The target is a phasin domain-containing protein from Methylobacteriaceae, or possibly one domain of it. The binding site runs along its helices and mixes hydrophobic side chains with polar and charged ones.

Target sequence: MHSERAPHPHTQGTGNPAEARSAALTTWRTLAIDLPLRLAAETMRFTGRRLEEQAKHLASLARCGSLNEAVELQTTFVTKSLDDYRKEAATQLHDVRATAFAKVA

The starting design is a 68-residue minibinder with two helices: DDDDDEEEEEEEELRRLLAKLFEEVVEQYSDVISELVEDGAHPELIAPVVAEGEFNLGLLVLIMVRAN

The two are predicted to dock like this:
């Protein structure tokens, strides 16, 4: 049985014009719809994680017993925040590149 | 000139630290925002990073007010 062709009403053939058009449409949908939606969802999850960290940080500041402690907490929080944004951007760029290379075949 | 002198020196150092930290936070968030834009990061990351920068600058202002 076949079909590797899953997506087609018929079977194989990389030189087949109908299969070439179908593959191009699938690639276009992956890059124009699926990837953007995945990036948007990931950005929303990341933003939610940052908001949770902000809430924890506010709770920590509310419990500080000294101004020196508040400064140390704030310095640490800013450093972590910047690091998290850089890492998230790098992760998303890696995912974009991996998706694009997977479609070049 | 006892413990009072040491407390005044610590307070002055704290004020200098806060002013320096404020400037560093502005610069650091500006650098990250520029990196995200130039490296082609997903545009939806720009608004969150700007908002968190504003959050942190606001907290520094509150800490500086309490320091006075």

All the structures and binding effects here are computed predictions, not laboratory measurements. Each round mutates the template, meaning the best binder so far.

Round 1 makes L17A, L21F, F55W and L59A. Binder Leu17 rests on target Val71, Leu21 grazes Thr75, Phe55 meets Gln54, Leu58 and Phe77, and Leu59 meets Leu58, Leu61 and Gln74. Afterward, predicted affinity is far lower. Phe21 packs on the target's Thr75, but Trp55 keeps only Gln54 and both alanines lose nearly all contact. Lost hydrophobic packing may be responsible.

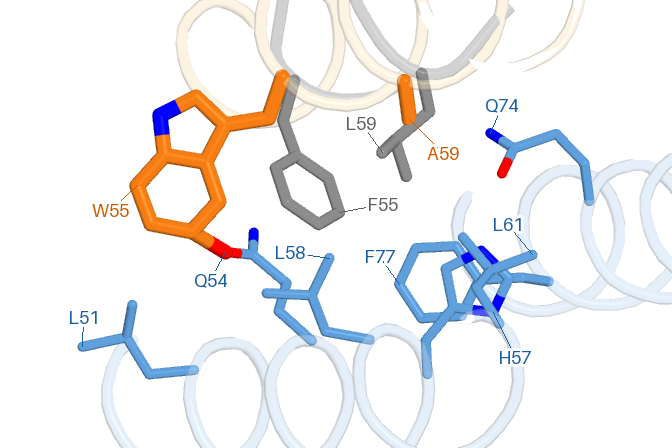
F55W and L59A near target Gln54, Leu58, Leu61 and Phe77, with old side chains gray, new ones orange and target residues blue. Each close-up shows one of several predicted models, with close polar atoms joined by dashes; the text counts only contacts that most of the models share.

Round 2 tries Q28E, where the glutamine leans on target Leu82. The variant is predicted to bind far less tightly than the template. Glu28 keeps that contact and adds a salt bridge to target Arg86, while binder Pro48 slips off target Tyr85. The contacts don't explain so large a drop.

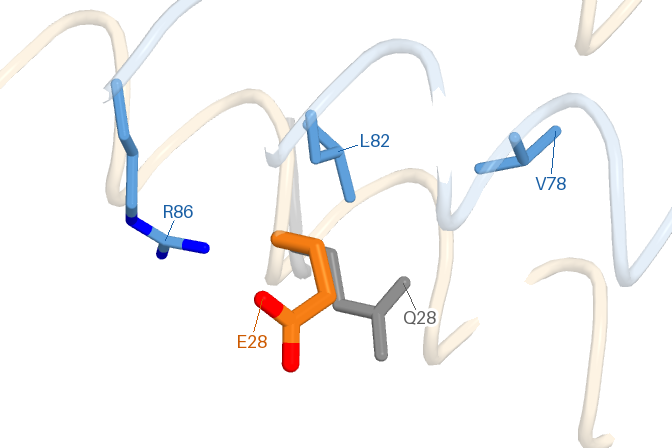
Q28E beside target Val78, Leu82 and Arg86.

Round 3 is E52M. The glutamate forms a salt bridge with the target's Arg50 and hydrogen bonds with its Gln54, Ser81 and Tyr85. Predicted binding is judged far worse, and the binder has no reliable placement. Methionine has similar reach but no carboxylate, so it probably cannot hold this polar cluster.

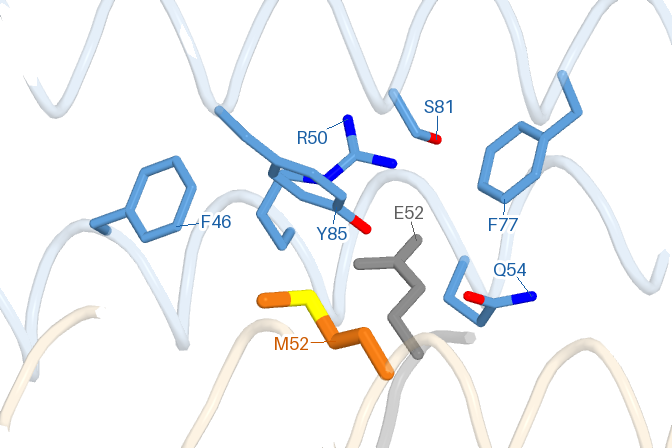
E52M among target Arg50, Gln54, Ser81 and Tyr85.

Round 4 combines Y29T, V32P, V49G and I63L. On the target, Tyr29 touches Ser81 and Leu82, Val32 touches Leu82 and Arg86, Val49 touches Tyr85, and Ile63 touches Gln74. My read of the prediction: probably a large loss in affinity. No convincing complex emerges, perhaps because proline and glycine both destabilize helices.

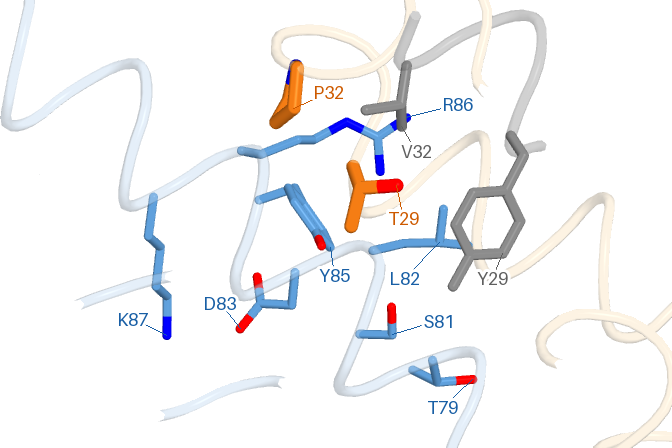
V32P and Y29T, laid onto the earlier design's pose, near target Ser81, Leu82 and Arg86.

Round 5 brings E35L, E44D, F55V and I63T. Glu35 pairs with target Arg86, Glu44 brushes Ala40 and Thr43, Phe55 covers Gln54, Leu58 and Phe77, and Ile63 meets Gln74. Modeling suggests the binder loses much of its affinity. Its position becomes uncertain, plausibly from removing a salt bridge and shrinking two hydrophobic side chains at once.

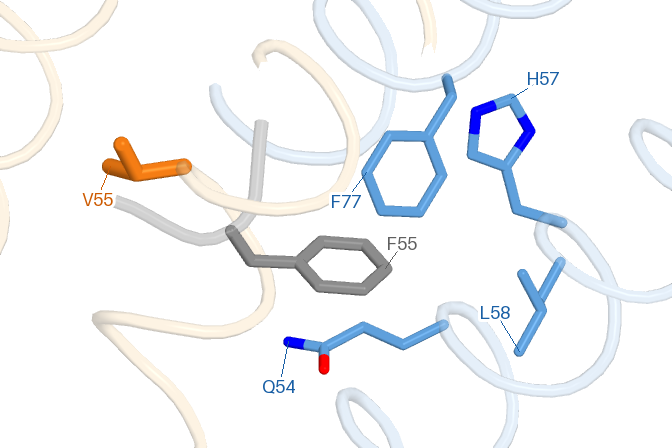
F55V near target Gln54, His57, Leu58 and Phe77.

Round 6 tests E44Y, at the glutamate that skims target Ala40 and Thr43. Predicted affinity is about the same. Tyr44 packs against the target's Pro36, Leu39, Ala40 and Thr43 and hydrogen bonds to the Pro36 backbone. Extra contact at this edge seems to count for little, and the mutation is not kept.

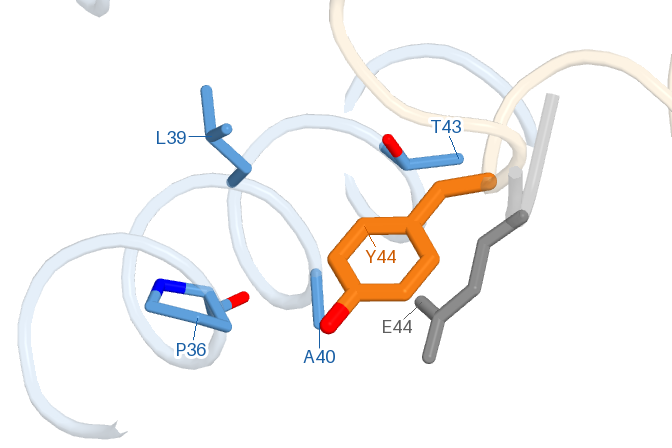
E44Y beside target Pro36, Leu39, Ala40 and Thr43.

Round 7 makes V32A, A41K, L45I and E52L. Val32 lies on target Leu82 and Arg86, Ala41 grazes Ala89, Leu45 meets Phe46, Glu88, Ala89 and Gln92, and Glu52 holds the polar cluster. The modeled complex is far weaker than the template's, with no dependable pose. Losing the carboxylate is a likely cause, given round 3, though the other mutations may contribute.

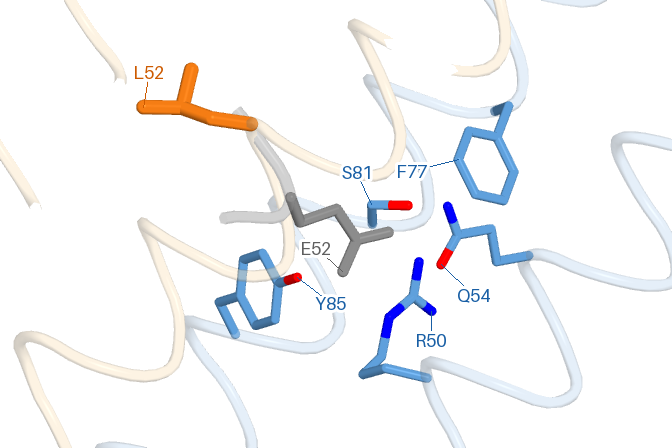
E52L among target Arg50, Gln54, Ser81 and Tyr85.

Round 8 introduces V32Y, E44N, P48V and N56L. Val32 and Glu44 start as before, Pro48 sits on target Tyr85, and Asn56 hydrogen bonds to Gln74 while touching Phe77 and Val78. Predicted binding comes out worse. Tyr32 reaches the target's Tyr85, Asn44 its Thr43, and Val48 its Phe46 and Thr47, while Leu56 keeps the packing without the hydrogen bond. Binder Tyr29 and Glu52 both lose hydrogen bonds to target Ser81, which may outweigh the additions.

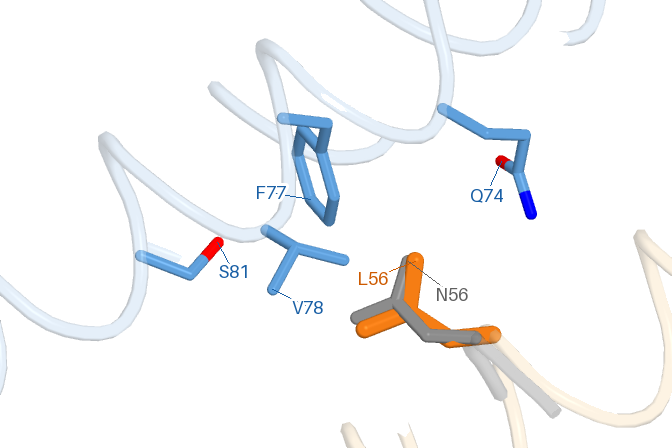
N56L near target Gln74, Phe77, Val78 and Ser81.

Round 9 combines Y29A, E35L, E52D and N56H. The original residues bond to the target's Ser81, Arg86, polar cluster and Gln74, respectively. Going by the prediction, this is probably a steep loss in affinity. The binder finds no clear placement. Aspartate keeps the charge but may be too short, although disturbing so many polar contacts prevents singling it out.

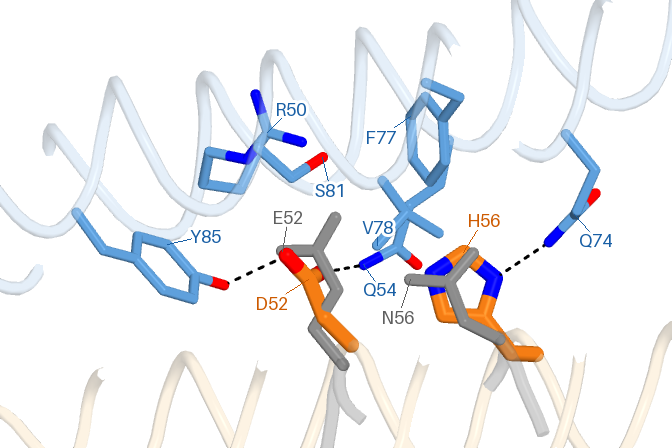
E52D and N56H near target Arg50, Gln54, Gln74, Ser81 and Tyr85.

Round 10 is L59P, replacing a leucine that contacts target Leu58, Leu61 and Gln74. Modeling points to a large loss of affinity and gives no trustworthy pose. Proline cannot donate a backbone hydrogen bond, so it probably distorts the binder's second helix.

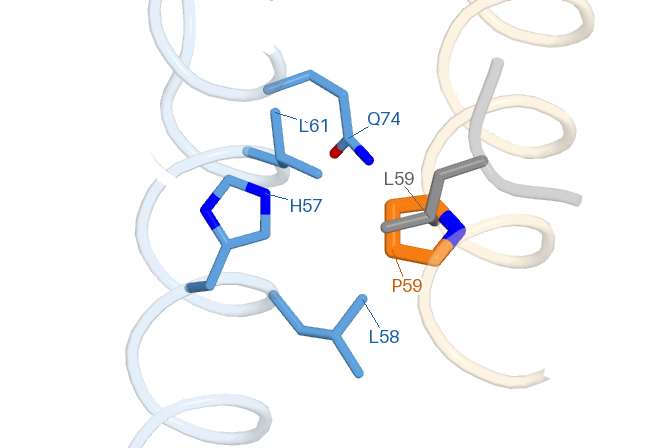
L59P near target Leu58, Leu61 and Gln74.

Round 11 makes P48E, F55W, N56L and L60W. Pro48 touches target Tyr85, Phe55 touches Gln54, Leu58 and Phe77, Asn56 touches Gln74, Phe77 and Val78, and Leu60 touches Gln74. With these changes, predicted affinity is higher, and this becomes the template. On the target, Glu48 adds Thr47, Trp55 adds His57, Leu56 stays on Phe77 and Val78, and Trp60 rests on Gln74. Better hydrophobic coverage and removing a helix proline could both help. No mutation earns the credit alone, and F55W and N56L each appeared earlier in variants predicted to be weaker.

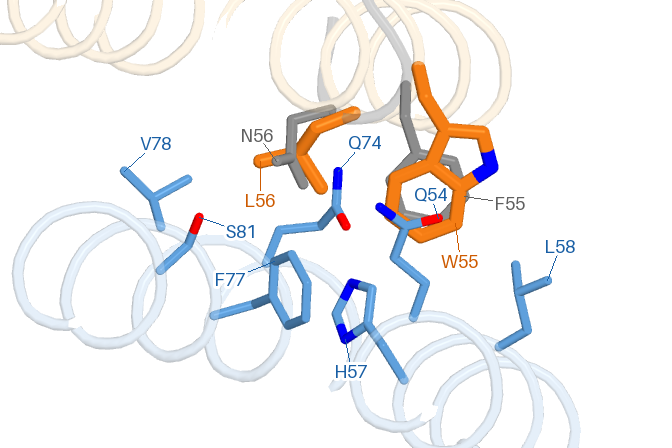
F55W and N56L near target Gln54, His57, Leu58, Phe77 and Val78.

Round 12 tries V25T, where the valine packs on target Val78. The variant is expected to bind more tightly than the template and replaces it. Thr25 only grazes Val78, but binder Trp60 now also reaches target Val71 and Thr75. The benefit may be indirect, through a small shift that seats the tryptophan better.

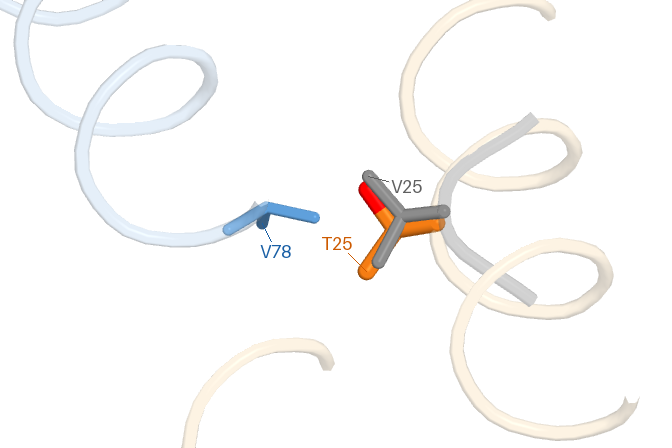
V25T beside target Val78.

Round 13 is L59F, at a leucine now touching only target Leu58. Its predicted binding is rated worse. Phe59 adds the target's Leu61, but binder Trp55 loses His57 and Phe77, and Trp60 loses Val71. The ring probably crowds its bulky neighbors.

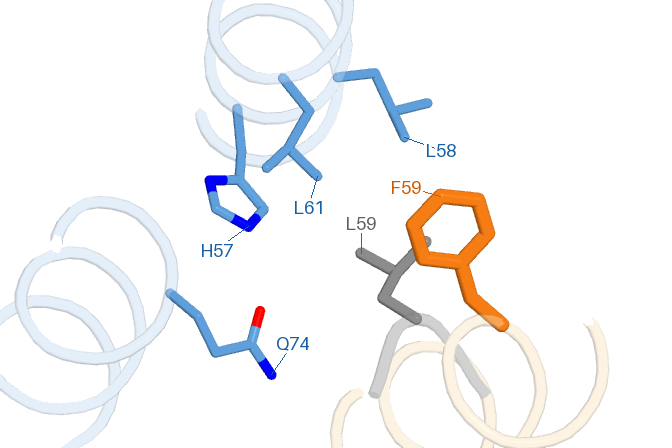
L59F near target His57, Leu58, Leu61 and Gln74.

Round 14 brings Q28S, L36W, W55F and L59I. Gln28 now contacts target Val78, Leu36 contacts Ala89, Trp55 spans Gln54, His57, Leu58 and Phe77, and Leu59 contacts Leu58. I read the prediction as a probable loss in affinity. Ser28 shifts to the target's Leu82, Trp36 adds Tyr85, Phe55 gives up His57 and Phe77, and Ile59 moves to Leu61 and Gln74. Binder Val32 also loses its packing, so the cost may be spread across both helices.

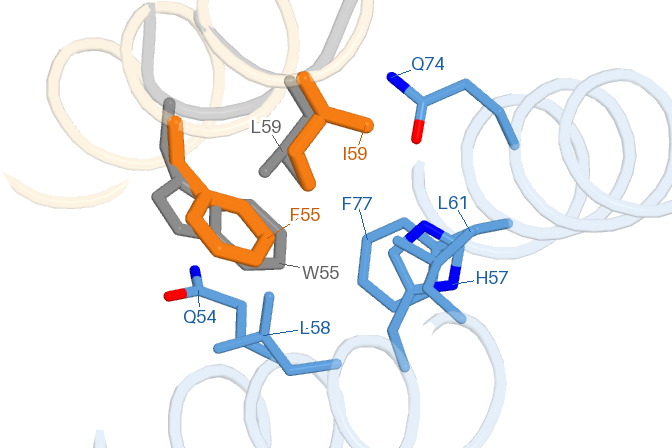
W55F and L59I near target Gln54, His57, Leu58, Leu61 and Phe77.

Round 15 tests L56I, where the leucine lies against target Phe77 and Val78. Modeling suggests the binder roughly retains its affinity, so the template stands. Ile56 keeps Phe77 and trades Val78 for packing and a backbone hydrogen bond with target Gln74. Either isomer seems to fit.

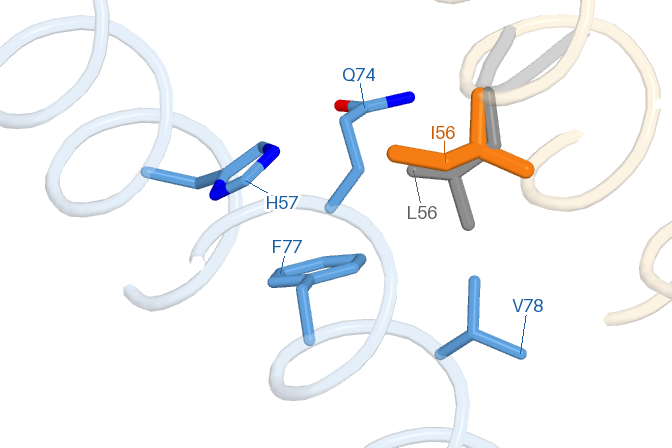
L56I near target Gln74, Phe77 and Val78.

Round 16 makes L21K, at a leucine that brushes target Val71 and Thr75. Predicted affinity is essentially unchanged, and the leucine stays. Lys21 packs on Val71, presumably with its hydrocarbon stem, while binder Trp60 loses target Thr75. This looks like a tolerant edge position.

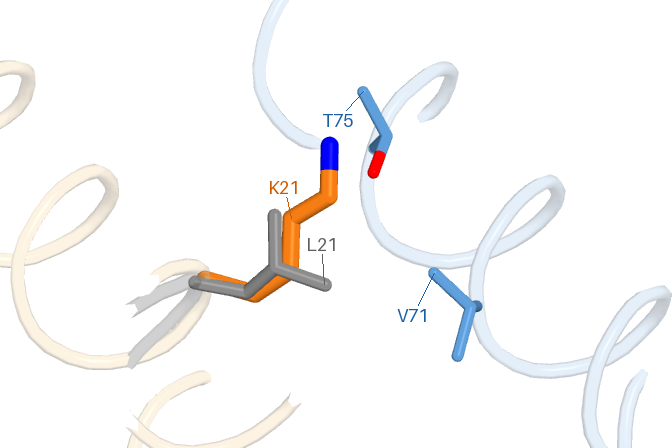
L21K beside target Val71 and Thr75.

Round 17 is E48I, replacing a glutamate that rests on target Thr47 and Tyr85. The variant is modeled to bind about as tightly as the template and is set aside. Ile48 trades Tyr85 for target Phe46, while binder Tyr29 and Val32 move onto Tyr85. The charge here appears dispensable.

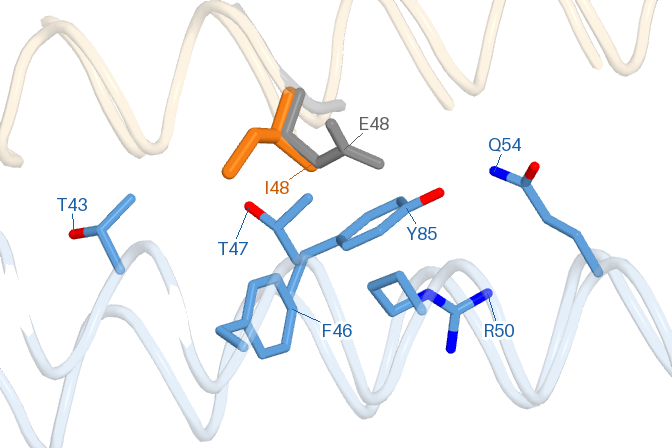
E48I near target Phe46, Thr47 and Tyr85.

Round 18 tries V49I, where the valine packs on target Tyr85. Predicted binding is judged equivalent, and the template is unchanged. Ile49 touches the same ring, so its extra carbon apparently adds little.

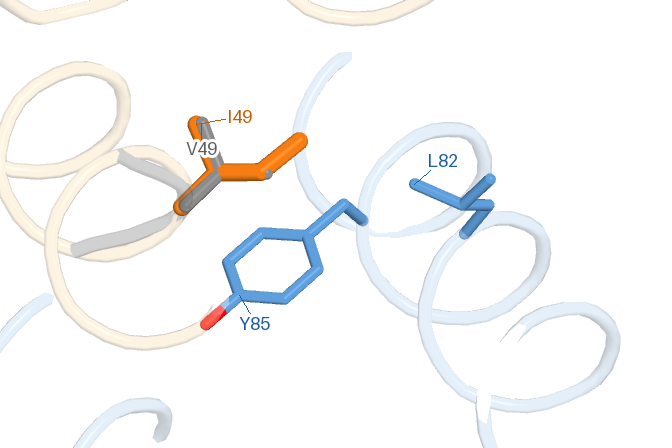
V49I beside target Leu82 and Tyr85.

Round 19 combines D39L, H42P, E48A and W55L. Asp39 has no lasting contact, His42 touches target Leu39, Glu48 touches Thr47 and Tyr85, and Trp55 covers Gln54, His57, Leu58 and Phe77. My read of the model: probably no real difference, so the template stays. On the target, the new leucine at 39 grazes Ala89 and Leu93, Pro42 meets Gln92, Ala48 holds Tyr85, and Leu55 keeps only Gln54. Small gains elsewhere, such as binder Leu59 reaching target Leu61, may offset the lost tryptophan.

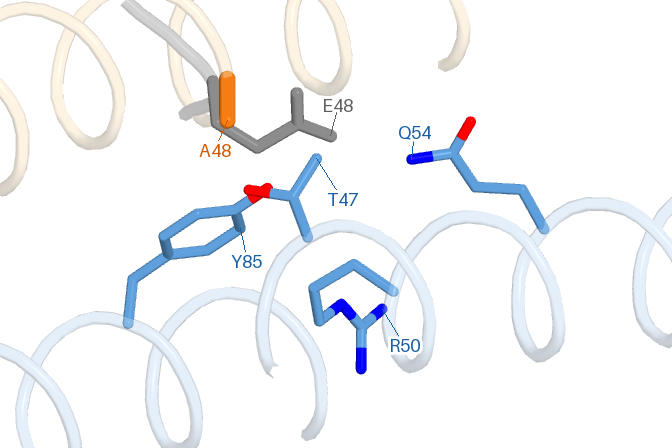
E48A near target Thr47, Arg50, Gln54 and Tyr85.

The best design overall comes from round 12 and carries V25T, P48E, F55W, N56L and L60W. It is predicted to bind far better than the start, with a confidently modeled interface.

Final sequence: DDDDDEEEEEEEELRRLLAKLFEETVEQYSDVISELVEDGAHPELIAEVVAEGEWLLGLWVLIMVRAN

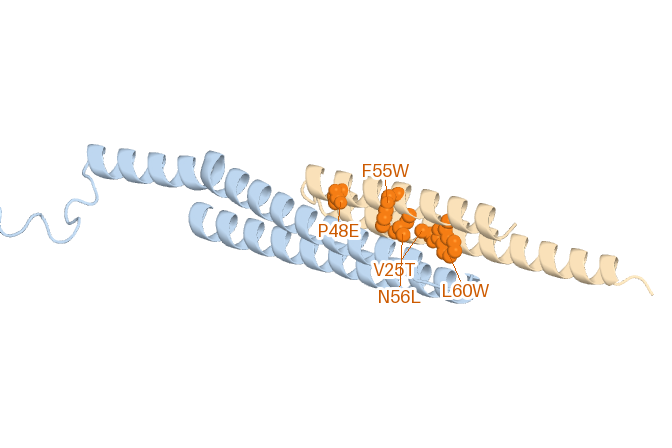
The whole final complex, with the target pale blue, the binder pale orange and side chains that differ from the start as orange spheres.

What the predictions favor most clearly is glutamate at binder position 52, facing the target's Arg50, Gln54, Ser81 and Tyr85. Every variant replacing it loses a reliable pose. Next comes hydrophobic coverage of target Leu58, Val71, Phe77 and Val78, supplied by Trp55, leucine or isoleucine at 56, Leu59 and Trp60, with threonine preferred over valine at 25. The tryptophans arrived as part of a group, so neither is shown to be essential.

The best model also keeps binder Tyr29 and Val32 on target Leu82, Glu35 paired with target Arg86, and Leu45 and Val49 against target Tyr85. Binder positions 21, 44 and 48 look more forgiving. The predictions argue against proline or phenylalanine at 59, glutamate at 28, and shrinking several interface side chains together. A new contact is best judged alongside whatever its neighbors give up.